Nanobody replacements against a CDGSH-type iron-binding zinc finger

The target was the CDGSH-type iron-binding zinc finger from Bacteroidota.

Target sequence, possibly one domain of the protein: MSTTKLTINNNGSVKIEGDFEIVDKNGNAYGLQGRDVLTICRCGLSQNKPFCDGAHKGHFEHEAIAFDLPPKKVL

Starting nanobody, numbered sequentially rather than by an antibody scheme: QVQLVESGGGLVQAGGSLRLSCAASGSLSDGDDVGWYRQAPGKQRELVAAIGGSGFTNYADSVKGRFTLSRDNAKNTVYLQMNSLKPEDTAVYYCNVEDGGDYWGQGTQVTVSS

Modelled complex:
């Protein structure tokens, strides 16, 4: 079974692993060149957005600790 | 849970070259963000070079064209090739890997004499 896992790195990127597509605002896919693992910028500083190029290092602080989202409303 | 050990530092004449190595005790993933930092005495630690999990690189302006970051996943090792070294490059160089948390090596001293 193919799954997709997103890991929020402390002070850093989002790591995406598994079976996924990344599309732009028009629905066009970014070319992943066979990658099944990569990282996405969270800091806004990458020169290669949306992909991480390490620009966050030393400039972005976040301790990534999971919590529950608000409950969904049951209809 | 990743341990990092830097090596390859030393004394070199200006204009010379060194290759730093960062050996990881656990597996390095292509999806890990990796960087090299340096800290000179009395100065703040600064990012020198980074490679994101998507393969794009970022270099400090002061080292562009002279330093090259690379990775050898078969050896679980990250390299920093430093060419055309200047006295201003003198510092302790640290390897950093981000894989959930931040992991740092002990540092390796690079001294560039004129």
């Amino acid at each position: 079974m193919s799954t997709t896992k997103l890991t929020i790195n402390n002070n850093g990127s989002v790591k995406i692993e598994g079976d996924f597509e990344i599309v732009d605002k028009n629905g066009n896919a970014y070319g992943l060149q066979g990658r099944d693992v990569l990282t996405i910028c969270r800091c806004g500083l990458s020169q290669n957005k949306p992909f991480c190029d390490g620009a966050h290092k030393g400039h972005f602080e976040h301790e990534a600790i999971a919590f529950d989202l608000p409950p969904k409303k049951v209809l | 849970q990743v341990q990092l050990v830097e090596s390859g530092g030393g004394l070199v004449q200006a204009g010379g070259s060194l290759r730093l190595s960062c050996a990881a005790s656990g597996s390095l993933s292509d999806g890990d963000d990796v960087g090299w930092y340096r800290q000179a005495p009395g100065k703040q630690r600064e990012l020198v070079a980074a490679i994101g999990g998507s393969g794009f690189t970022n270099y400090a302006d002061s080292v562009k064209g002279r330093f090259t970051l690379s990775r050898d996943n078969a050896k679980n090792t990250v390299y920093l090739q430093m060419n055309s070294l200047k006295p201003e490059d003198t510092a302790v160089y640290y390897c950093n890997v981000e894989d959930g948390g931040d992991y740092w090596g002990q540092g390796t001293q690079v001294t560039v004499s004129s």

All structures and binding changes came from a computational model assessing predicted interfaces, and none was measured.

1. The binder with G52N and F56L, both in CDR2, was predicted to be a weaker hit than the starting design. Neither version could be placed reliably on the target, so no contacts explained the decline. The starting design remained the best design so far.

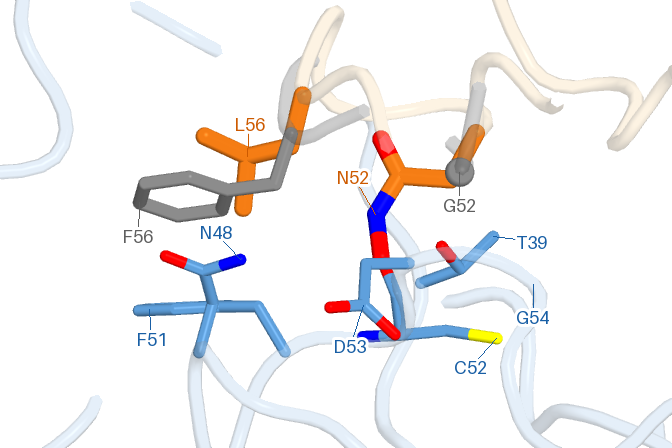
Binder replacements G52N and F56L near target T39, N48 and F51, with old side chains in gray, new ones in orange and target residues in blue. Throughout, dashed lines are the polar contacts of just the one model drawn; some don't hold up in repeat predictions, and the text doesn't count them.

2. D30R in CDR1 and S54A in CDR2 together produced tighter predicted binding. The binder, previously without a dependable placement, now settled on the target. Its R30 lay against target V37, while its A54 made a backbone hydrogen bond with target R35 and packed against target F51. A methyl group may have suited that aromatic ring better than serine's hydroxyl, and arginine's long aliphatic stem may have suited valine, but neither replacement was tested alone. Both were carried forward.

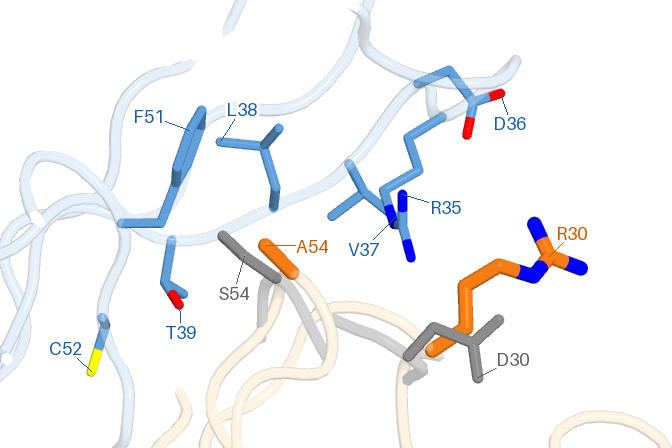
Binder replacements D30R and S54A with target R35, D36, V37 and F51.

3. A54E in CDR2 with G100Y in CDR3 greatly weakened predicted binding. Binder A54 had rested against target F51, and binder G100 had made backbone hydrogen bonds with target N9 and N10. The variant had no trustworthy placement. A charged carboxylate may have been a poor neighbour for the phenylalanine ring, although the bulky tyrosine could also have been responsible. Neither replacement was kept.

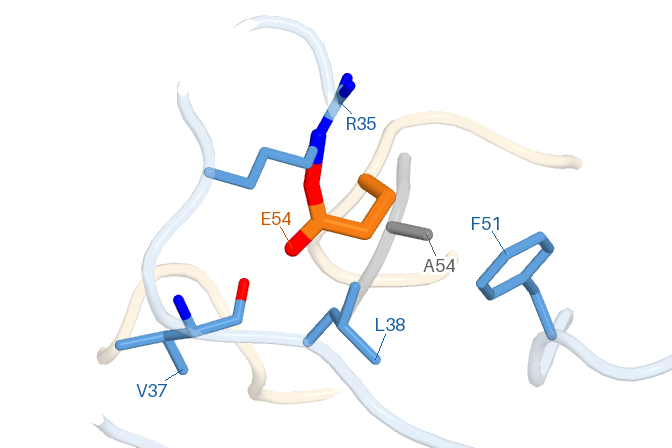
Binder replacement A54E with target R35, V37, L38 and F51.

4. The computed effect of the framework replacement N96Y was about neutral for binding. Binder N96 had hydrogen-bonded to target K57, and the tyrosine packed against that lysine instead. Target K57 also gained a salt bridge with binder D102 and contact with binder W104, while binder D33 lost its packing with target H56 and binder A50 lost its packing with target K57. These gains and losses may have cancelled out. The best design so far kept N96.

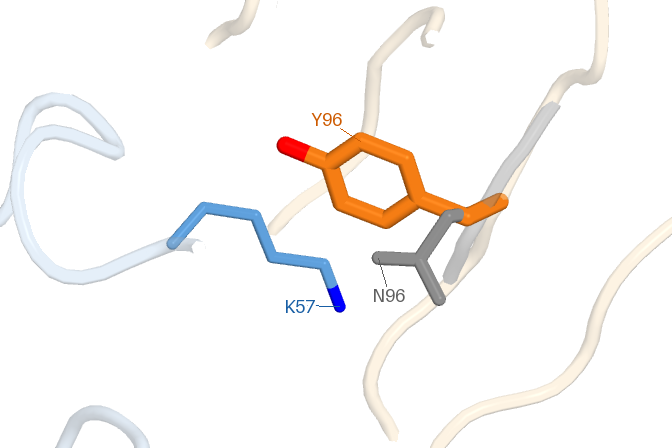
Binder replacement N96Y beside target K57.

5. Judged against the best design so far, the variant with A54R and N58Y in CDR2 had a far looser predicted hold on the target. Binder A54 had packed against target F51 and binder N58 against target D53, but the variant found no convincing binding position. As in trial 3, a long, charged side chain may have fitted poorly at binder position 54, though the tyrosine's share was unknown. Both replacements were dropped.

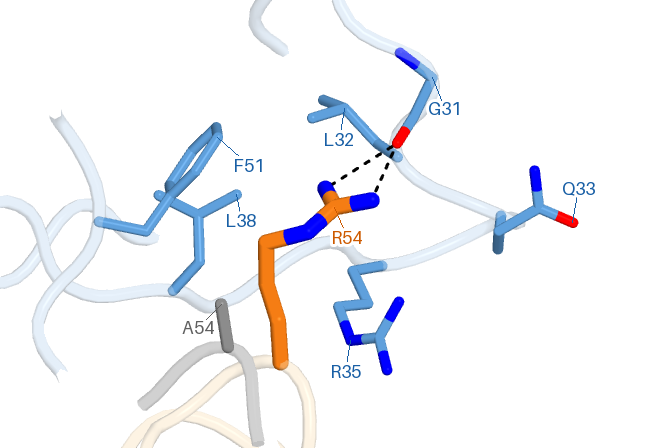
Binder replacement A54R with target L32, Q33, R35, L38 and F51.

6. The predicted consequence of G35N in CDR1 and G100R in CDR3 was strengthened binding. Binder G35 had only grazed target K57, whereas N35 packed against it. Binder R100 kept the backbone hydrogen bonds with target N9 and N10 and added contact with target T7. Elsewhere, target K57 gained packing from binder E98 and a salt bridge with binder D102, while binder D33 lost its packing with target H56, and binder A50 with target G54 and K57. Closer engagement of the lysine and the added threonine contact could each have helped. Both replacements were carried forward.

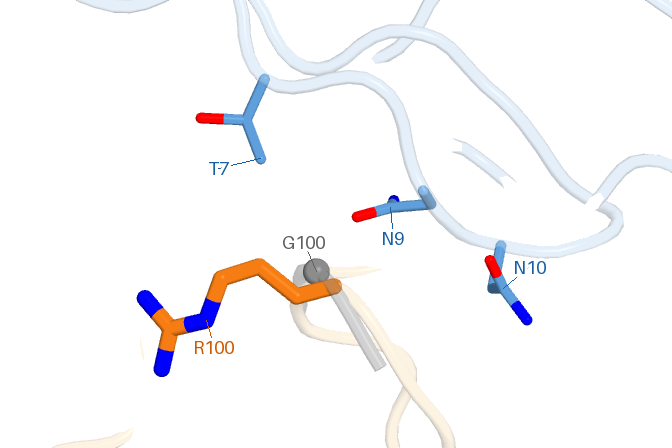
Binder replacement G100R with target T7, N9 and N10.

7. The binder with D33H in CDR1 was modelled as a far weaker hit than the best design so far. Binder D33 had hydrogen-bonded to target S13 and T39 and packed against target T39 and C52. This replacement alone left the binder without a reliable placement. The site probably favored a compact carboxylate that accepted hydrogen bonds from the serine and threonine, a role the larger, mostly neutral histidine ring could not reproduce. D33 stayed.

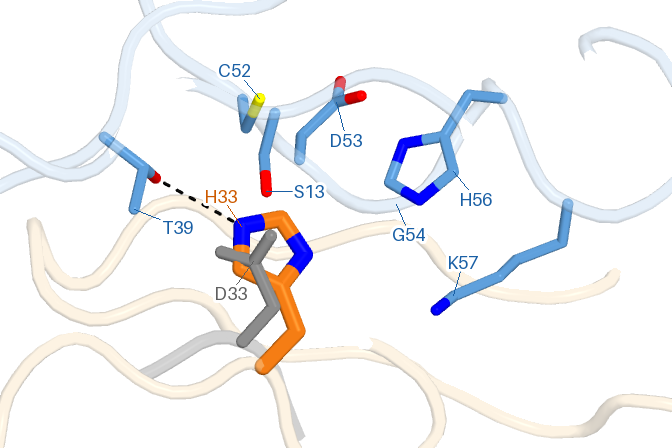
Binder replacement D33H with target S13, T39, C52 and H56.

8. R100Q and D102S, both in CDR3, produced much weaker predicted binding. Binder Q100 retained the contact with target T7 and the backbone hydrogen bond with target N9, but lost the backbone pairing with target N10. Binder S102 made no lasting contact where the aspartate had formed a salt bridge with target K57. That lysine also lost packing from binder N35 and Y37 and its hydrogen bond with binder N96, while binder F56 gained contact with target D53. Loosening around the lysine was a plausible cause, though the change at position 100 may have contributed. Neither replacement was kept.

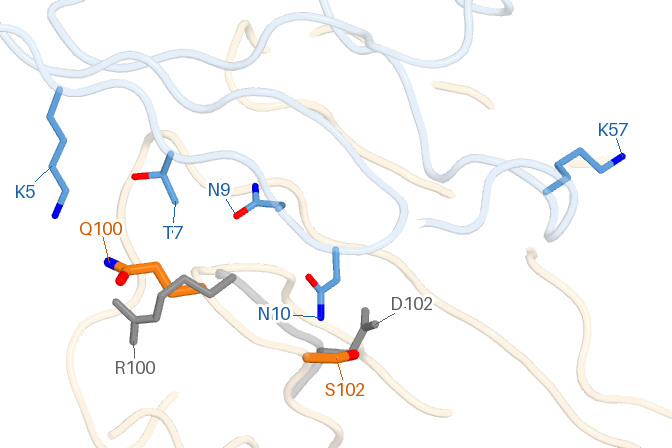
Binder replacements R100Q and D102S with target T7, N9, N10 and K57.

9. D32K in CDR1 with R100F in CDR3 sharply weakened computed binding. Binder D32 had formed a salt bridge with target K15, and binder R100 had lain along target T7, N9 and N10. The variant's position on the target was uncertain. Placing a lysine opposite a lysine would be expected to turn attraction into repulsion, although the phenylalanine's effect was not isolated. Both replacements were dropped.

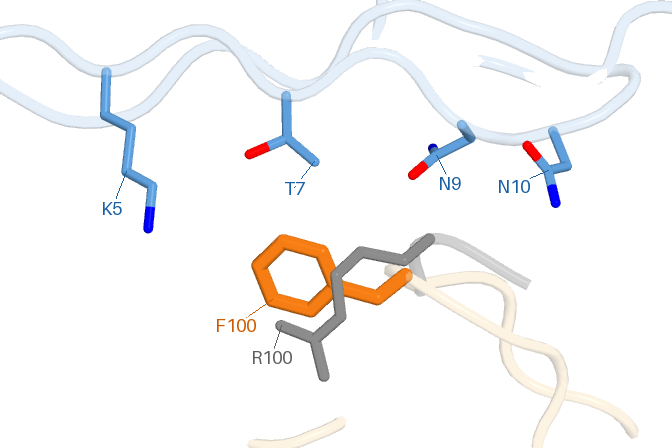
Binder replacement R100F with target K5, T7, N9 and N10.

10. The predicted effect of T57D in CDR2 and E98A in CDR3 was strongly unfavorable for binding. Binder T57 had only brushed target D53, and D57 made no persistent contact. Binder E98 had hydrogen-bonded to target H56, formed a salt bridge with target K57 and packed against both, whereas A98 merely grazed target N9. Binder L47 also lost its packing against target K57. Removing the glutamate seemed the likelier cause, though a new negative charge near target D53 may have added to it. The best design so far was unchanged.

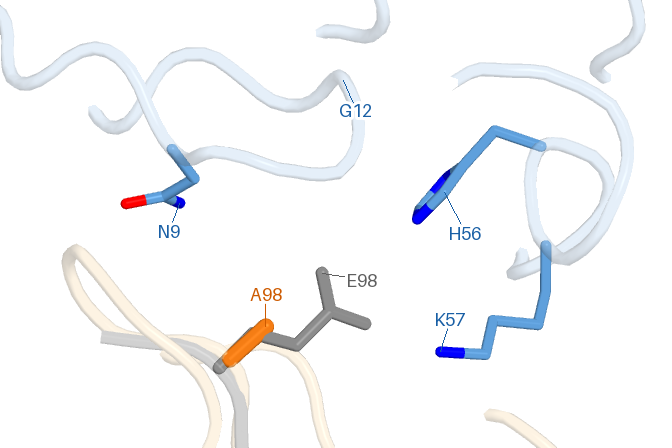
Binder replacement E98A with target N9, G12, H56 and K57.

11. Compared with the best design so far, the variant with G53L and F56H in CDR2 had a much looser modelled hold on the target. Binder G53 had made a backbone hydrogen bond with target T39, and binder F56 had rested against target N48 and F51. No dependable arrangement emerged for the variant. Leucine may have crowded a close backbone approach, and the more polar histidine may have made a poorer partner for target F51. Neither was kept.

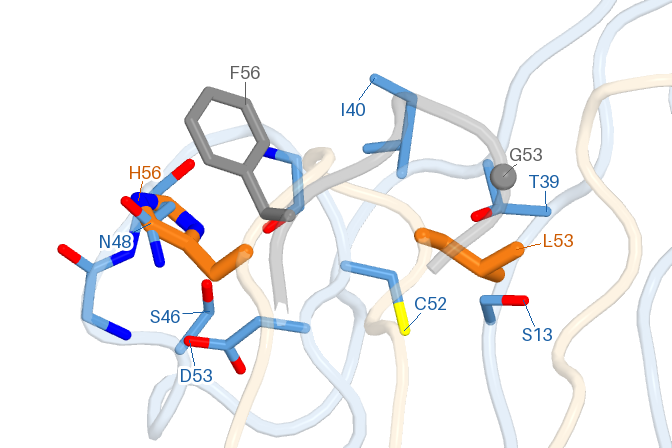
Binder replacements G53L and F56H, laid onto the earlier design's pose, with target T39, N48 and F51.

12. The computed consequence of G53Y in CDR2 was greatly weakened binding. Where the glycine had allowed a backbone hydrogen bond with target T39, the tyrosine variant could not be placed with confidence. Because this replacement came alone, it showed that binder position 53 was sensitive in its own right. Together with trial 11, it suggested either little room for a side chain or a loop shape that depended on glycine. G53 stayed.

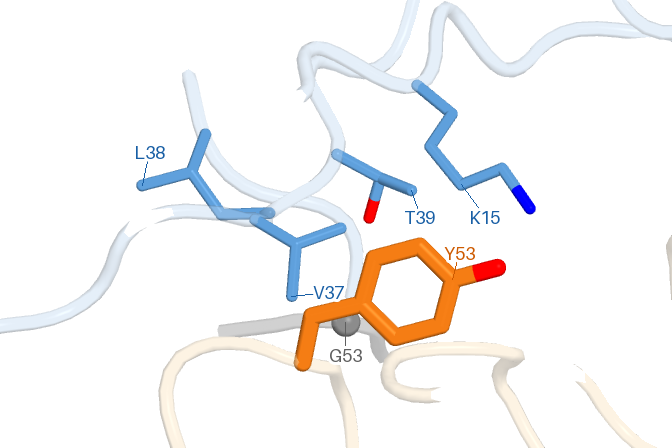
Binder replacement G53Y with target K15, V37, L38 and T39.

13. The binder with R30L and N35T, both in CDR1, was predicted to be a far weaker hit than the best design so far. In that design, binder R30 formed a salt bridge with target D36 as well as lying against target V37, and binder N35 packed against target K57. The variant had no well-defined placement. Leucine could not supply the charge, and the branched threonine may have met the lysine less well, so either could have mattered. Both were dropped.

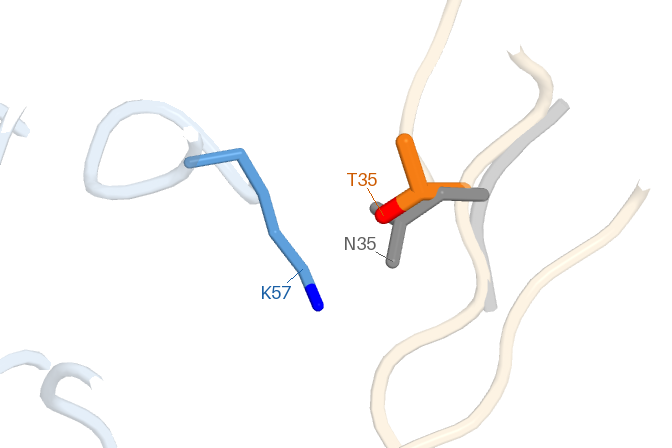
Binder replacement N35T beside target K57.

14. G31R in CDR1 with A54I in CDR2 severely weakened predicted binding. Binder G31 had lightly touched target K15, V37, L38 and T39, and binder A54 had engaged target R35 and F51. The variant did not settle convincingly on the target. Arginine may have brought unwelcome bulk and positive charge near target K15. If the isoleucine contributed, then size, and not only charge, mattered at binder position 54. Neither replacement was kept.

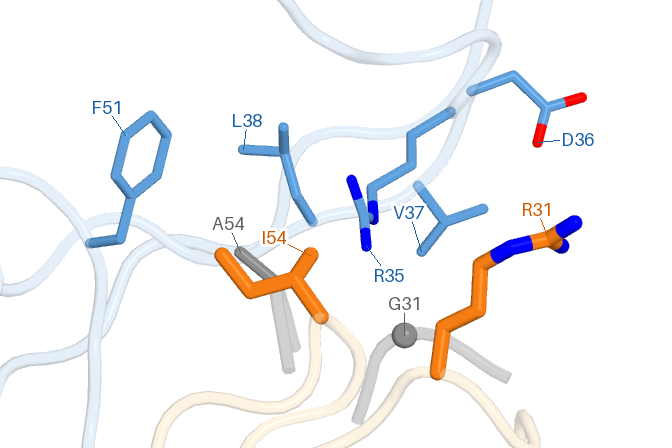
Binder replacements G31R and A54I with target R35, D36, V37, L38 and F51.

15. G101N in CDR3 improved predicted binding. Both the glycine and the asparagine made only glancing contact with target N10, so the contacts did not explain the gain. Replacing a flexible glycine may have steadied the loop, but this was conjecture. The replacement was carried forward.

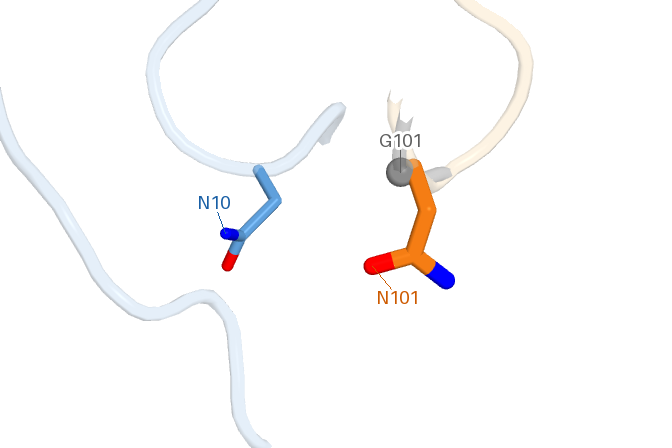
Binder replacement G101N beside target N10.

16. The modelled effect of G31N in CDR1 and G53Y in CDR2 was strongly unfavorable for binding. Binder G31 had skimmed target K15 and V37 to T39, and binder G53 had made its backbone hydrogen bond with target T39. The variant lacked a reliable placement. G53Y alone had done the same in trial 12, so little could be concluded about G31N. Both were dropped.

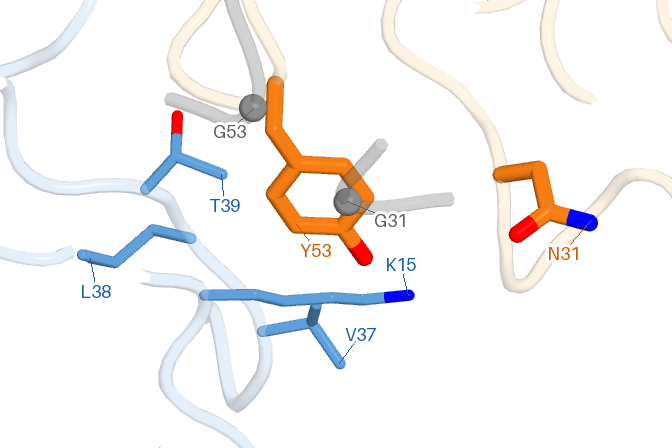
Binder replacements G31N and G53Y with target K15, V37, L38 and T39.

The best design overall carried D30R, G35N, S54A, G100R and G101N. It was predicted to bind far better than the starting design, and its interface was modelled with moderate confidence.

Final sequence: QVQLVESGGGLVQAGGSLRLSCAASGSLSRGDDVNWYRQAPGKQRELVAAIGGAGFTNYADSVKGRFTLSRDNAKNTVYLQMNSLKPEDTAVYYCNVEDRNDYWGQGTQVTVSS

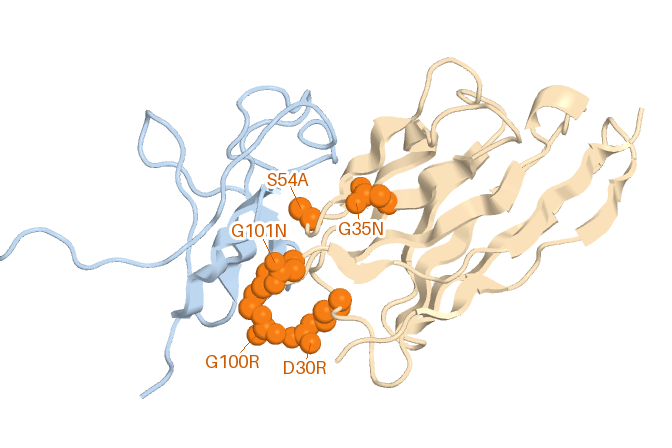
The whole final complex, with the target in pale blue, the binder in pale orange and the side chains that differ from the start as orange spheres.

The predictions favored a binder that met the target's lysines with acidic side chains. Target K57 formed salt bridges with binder E98 and D102, hydrogen-bonded to binder N96 and was flanked by binder N35, Y37 and L47. Target K15 paired with binder D32 and D99. The favored design also had an aspartate at binder position 33 facing target S13 and T39, and a long, basic side chain at position 30 facing target D36 and V37. In CDR3, it had R100 making backbone hydrogen bonds with target N9 and N10, followed by asparagine rather than glycine at 101.

In CDR2, the predictions favored glycine at 53 beside target T39, with a small alanine at 54 and an aromatic phenylalanine at 56 against target F51. The clearest things to avoid were histidine at binder position 33 and a bulky residue such as tyrosine at 53, each tested alone. Paired replacements argued, less directly, against enlarging binder A54 and against removing the charges of binder R30, D32, E98 or D102.